# Reading a minibinder's interface with a DUF2958 domain-containing protein

A tryptophan offers its broad ring from a strand of this target, a DUF2958 domain-containing protein from Pseudomonadota. The surface around it mixes hydrophobic side chains, aspartates and loop backbone.

Target sequence: MAHETGELSEPRELSAEERGLTDWLLRHGAAEGIDFLAQLEHAKVIAHCKCGCASIDFSIDGRRPKTFGMRVLSDFQWKDEQGRLFGAIVFEQDDLLAGLDLWSIDGIATAHVLPSVEALVPYGTLA

Starting minibinder, 76 residues: QLFSPEEAYARLKEIFGKLIARLERYVKEEDEKYKKVVESMEAKLEEVKNAPGDFTLEDIRAISKESRKLVKEAAQ

All structures and effects on binding were computed, and none was measured. Each step tested a mutation on the working design, meaning the best variant up to that point.

## Step 1: R61F

The R61F variant underperformed the starting design in predicted binding. Binder Arg61, on helix 3, had formed a salt bridge with target Asp106, rested against Leu85 and hydrogen-bonded to the backbone of Gly83 and Ala127. A phenyl ring cannot make those polar bonds, but the variant could not be placed reliably, so its contacts remained unknown.

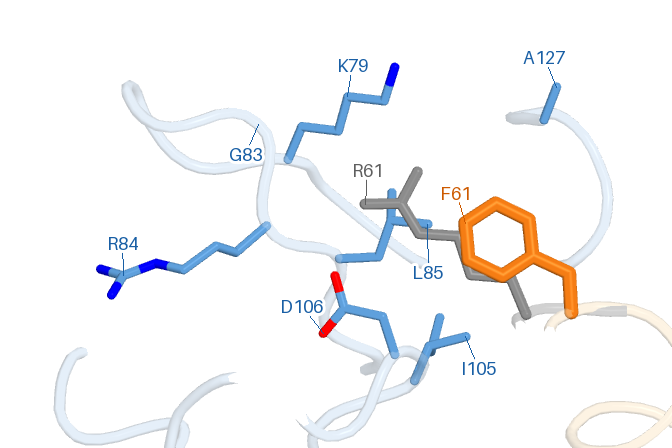
R61F, with the old side chain in gray, the new one in orange and target residues, including Leu85 and Asp106, in blue. Dashes in these pictures mark polar contacts in a single prediction; the discussion ignores those that don't recur across predictions.

## Step 2: R68Y

The predicted effect of R68Y on binding was strongly favorable. On binder helix 3, Arg68 had paired with target Asp101 and leaned on Trp103. Tyrosine kept the tryptophan contact, replaced the salt bridge with a hydrogen bond and reached target Ile89. Elsewhere, binder Arg61 gained contact with target Ile105, and binder Lys72 with target Met70.

An aromatic ring with a polar tip probably suited these largely hydrophobic strand residues better than a flexible, charged chain. R68Y was carried forward as the working design.

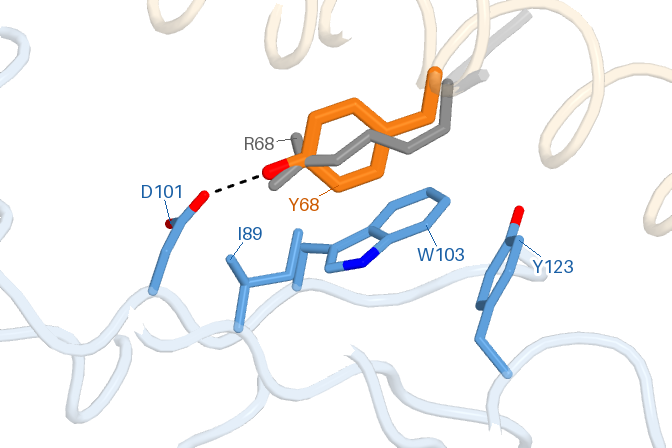
R68Y beside target Ile89, Asp101, Trp103 and Tyr123.

## Step 3: K72Y

With K72Y, the modelled interface became weaker. Binder Lys72, further along helix 3, had laid its chain against target Met70 and Val72 while its amine paired with Asp75. Tyrosine kept only Val72, which suggested that a ring was a poor trade for the charge pair.

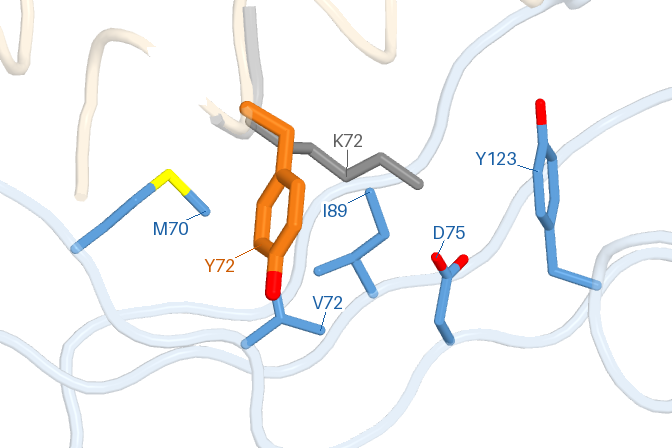
K72Y near target Met70, Val72 and Asp75.

## Step 4: R61L

Under R61L, interaction with the target was predicted to be heavily disfavored. Leucine still touched target Leu85, Ile105 and Asp106, but the salt bridge and backbone hydrogen bonds disappeared. Binder Lys65 also lost its bond to the backbone of target Leu126. Leucine apparently took up room without supplying the polar contacts that had compensated for arginine's bulk.

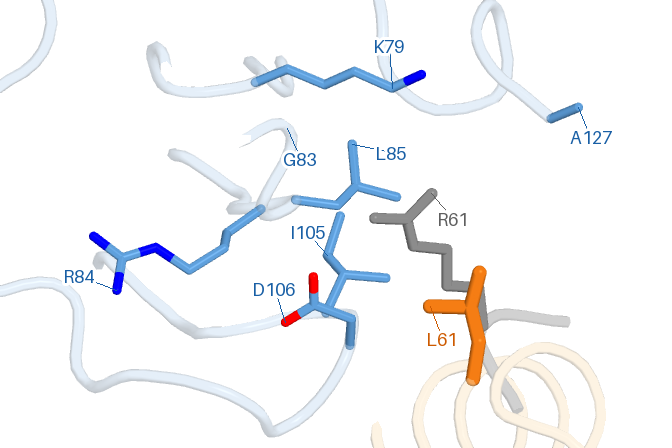
R61L with target Leu85, Ile105 and Asp106.

## Step 5: K28R

K28R made the binder less sticky toward the target in the prediction. Both side chains at this binder loop position lay against target Phe68, so the local contact did not explain the result. More distant losses may have contributed, including the hydrogen bond from binder Tyr68 to target Asp101.

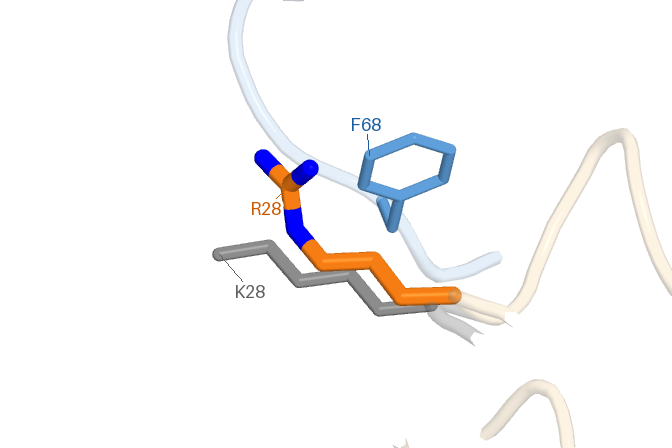
K28R next to target Phe68.

## Step 6: R61V

Relative to the working design, R61V was expected to bind far worse. Valine stayed against target Leu85 and Asp106 but gave up Ile105 and all of arginine's polar bonds. A branched, nonpolar group was probably a poor neighbor for the aspartate.

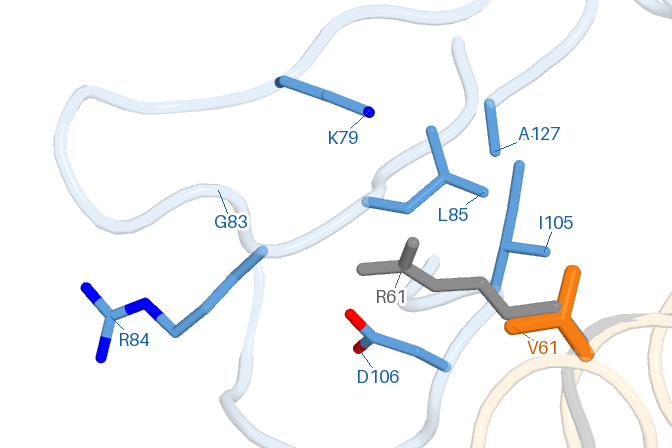
R61V among target Gly83, Leu85, Ile105 and Asp106.

## Step 7: K28L

The K28L variant fell short of the working design in computed binding. Leucine preserved the contact with target Phe68, and new contacts appeared elsewhere, such as binder Tyr68 against target Tyr123. As with K28R, however, binder Tyr68 lost its bond to target Asp101, and binder Lys72 left target Met70. Nothing at the loop itself explained the preference for lysine.

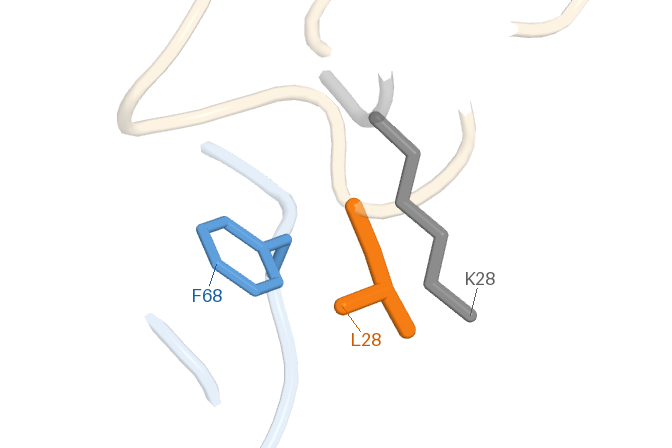
K28L by target Phe68, with the old binder overlaid on the new pose.

## Step 8: K65L

K65L had essentially no predicted effect on binding. On binder helix 3, leucine covered target Ile105 and Tyr123 as lysine had. The hydrogen bond to the backbone of target Leu126 gave way to a backbone-mediated bond with Tyr123. The hydrocarbon portion of the side chain may have been what mattered here, and the working design kept Lys65.

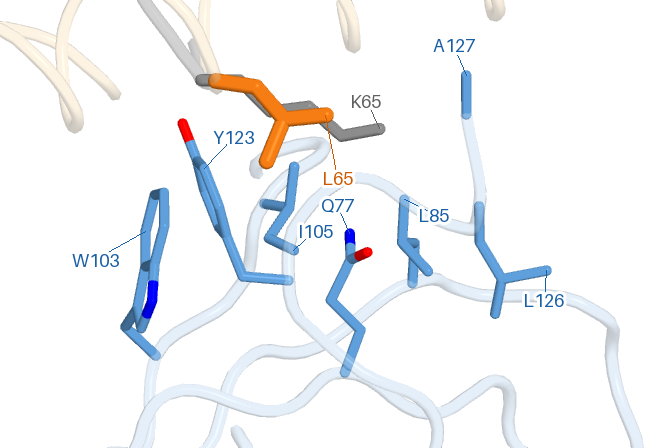
K65L with target Ile105, Tyr123 and Leu126.

## Step 9: S64N

The interface was predicted to weaken under S64N. Binder Ser64, on helix 3, had touched target Ile105 and hydrogen-bonded to its backbone. Asparagine bonded to the backbone of Ser104 as well, but on binder helix 1, Ile15 lost target Asp106 and Leu19 lost target Trp103. Accommodating the larger side chain may have cost more than the added bond returned.

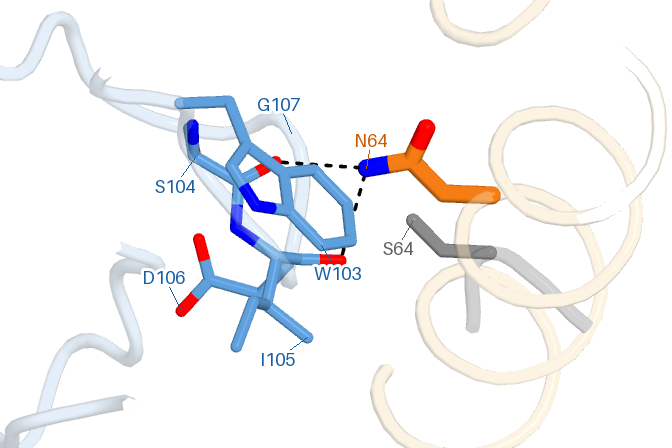
S64N alongside target Trp103, Ser104 and Ile105.

## Step 10: S64L

S64L strongly disfavored the modelled interaction. Leucine contacted target Ile105 and Asp106 without serine's hydrogen bond, and binder Ile15 again parted from target Asp106. Taken with asparagine, this suggested a position that preferred something both small and polar.

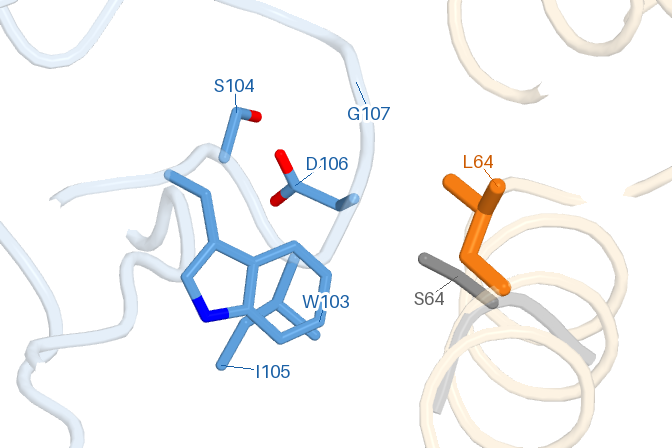
S64L alongside target Ile105, Asp106 and Gly107.

## Step 11: R25N

R25N left the binder with a weaker predicted grip on the target. Binder Arg25 had reached from helix 1 to form a salt bridge with target Asp57. Asparagine only grazed target His3, Phe68 and Gln93, and presumably lacked the length and charge to stand in for it.

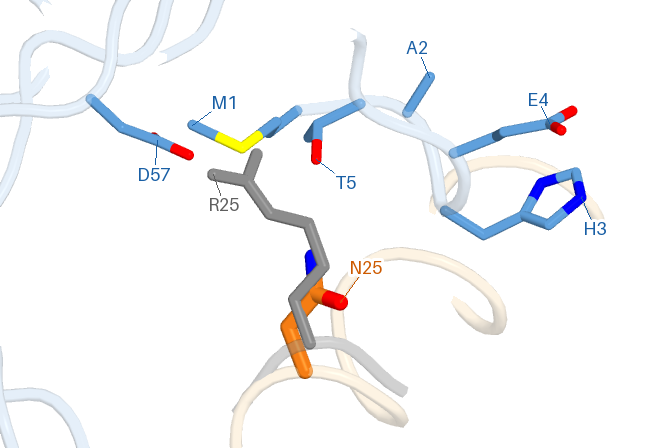
R25N near target His3, Thr5 and Asp57.

## Step 12: V27L

Compared with the working design, V27L was predicted to bind worse. Either residue at this binder loop position merely brushed target Phe68. Its binder neighbor Tyr26 gained a hydrogen bond to target Asp101 and lost its packing against Gly69, a mixed change that offered no clear explanation.

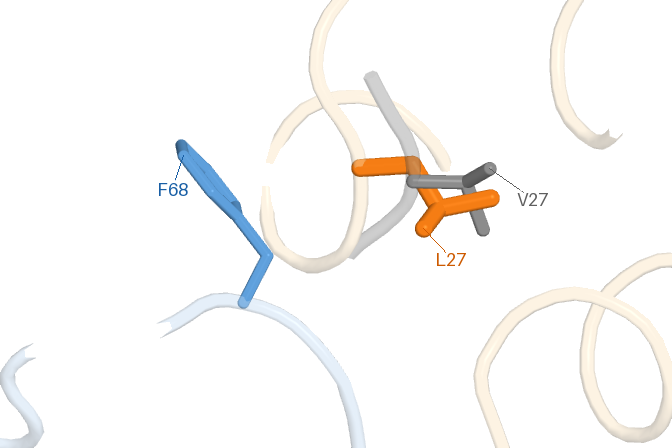
V27L next to target Phe68.

## Step 13: R61I

In predicted binding, the R61I variant trailed the working design. Like valine, isoleucine touched target Leu85 and Asp106 while forfeiting arginine's polar bonds. Binder Tyr26 gained a hydrogen bond to target Asp101, which may have helped make the loss less severe than with valine or leucine.

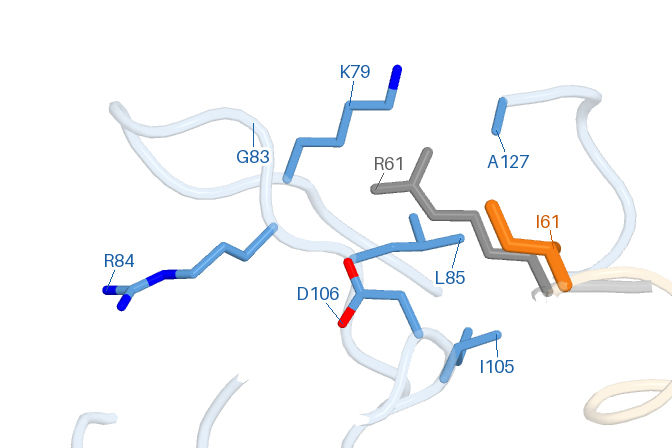
R61I among target Leu85, Asp106 and Ala127.

## Step 14: K72E

The computed effect of K72E on binding was strongly unfavorable. The mutation put a negative charge where binder Lys72 had paired with target Asp75. Repulsion would explain why glutamate fared worse than neutral tyrosine, although no dependable pose emerged to check that idea.

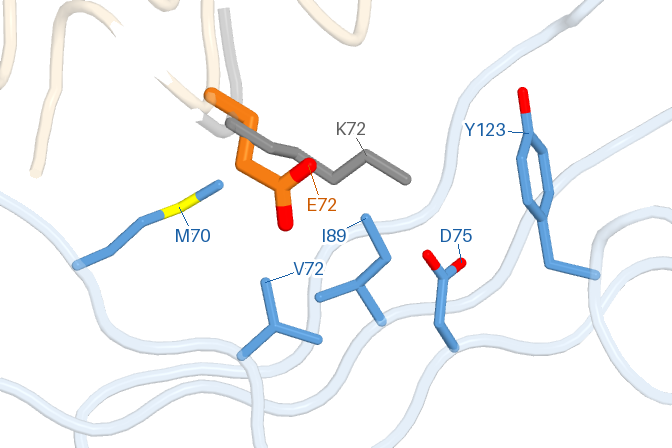
K72E near target Val72, Asp75 and Ile89.

## Step 15: R61A

Under R61A, the predicted interaction was strongly favored. Alanine kept only a contact with target Asp106, shedding arginine's polar bonds along with its proximity to the like-charged target Lys79. The binder also shifted on the target. Its Arg22 now lay against target Trp103, while its Arg25 formed a salt bridge, and its Tyr26 a hydrogen bond, with target Asp101. Some packing was lost, including that of binder Ile15 on target Asp106 and binder Lys65 on target Tyr123.

Relief of charge repulsion could hardly be the whole reason, since phenylalanine, leucine, valine and isoleucine had also removed the charge. More likely, only alanine was small enough to let the helices settle into a better arrangement. R61A joined R68Y in the working design.

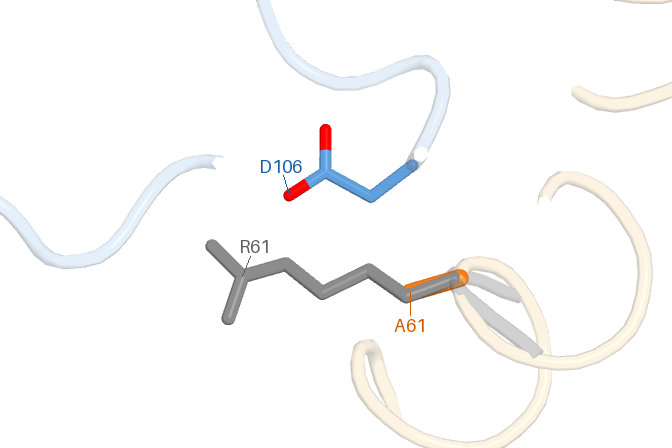
R61A by target Asp106, with the old binder overlaid on the new pose.

## Step 16: Y68L

Y68L made the modelled binder far less sticky toward the target. In the shifted pose, binder Tyr68 had spanned target Trp103, Ile105 and Tyr123. Leucine kept Trp103 and Ile105 but missed Tyr123, and binder Lys65 lost its bond to the backbone of target Ala127. Tyrosine was no longer bonded to target Asp101 in this pose, so its advantage probably lay in the reach and flat face of its ring. Tyr68 stayed.

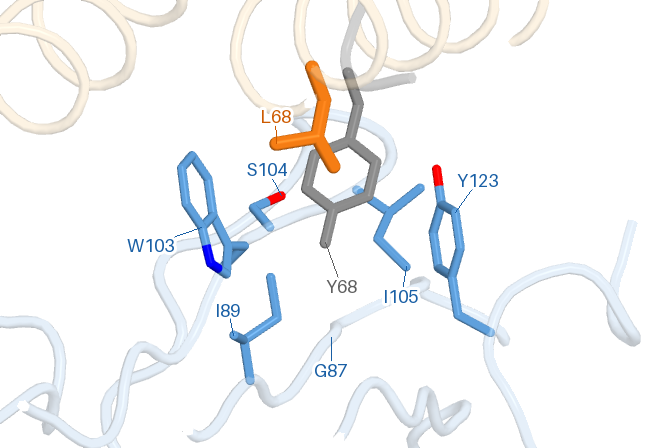
Y68L beside target Trp103, Ile105 and Tyr123.

## The final design and what this target wants

The best design was R61A+R68Y, predicted to bind far better than the start, with a confidently modelled interface.

Final sequence: QLFSPEEAYARLKEIFGKLIARLERYVKEEDEKYKKVVESMEAKLEEVKNAPGDFTLEDIAAISKESYKLVKEAAQ

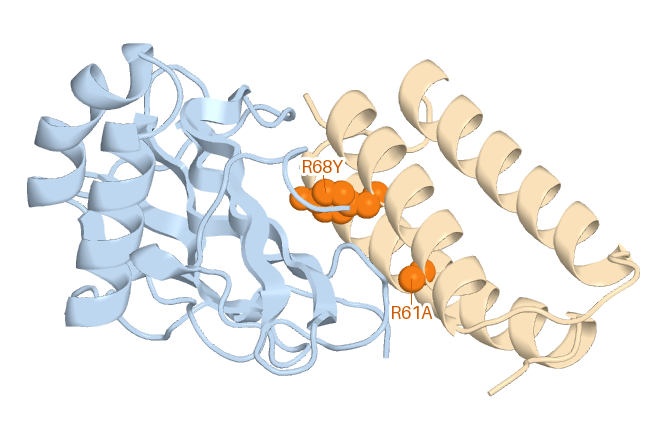
The whole final complex, with the target in pale blue, the binder in pale orange and the R61A+R68Y side chains as orange spheres.

On binder helix 3, the predictions favored an aromatic Tyr68 across target Trp103, Ile105 and Tyr123, and a positive Lys72 opposite target Asp75. Against the target loop around Asp106, they favored small binder residues: alanine at 61 and a hydrogen-bonding serine at 64. Binder position 65 accepted lysine or leucine, though that was tested only before the pose shifted.

On binder helix 1, they favored the long, positive Arg25, which paired with target Asp57 and Asp101. Binder Leu19, Arg22 and Tyr26 also lined the interface but were never varied. In the binder loop that follows, Val27 and Lys28 did better than the replacements tried, for unclear reasons.

The predictions argued against larger hydrophobic residues at binder position 61, extra bulk at 64, loss of the ring at 68, and loss of positive charge at 25 or 72, especially an acid facing target Asp75.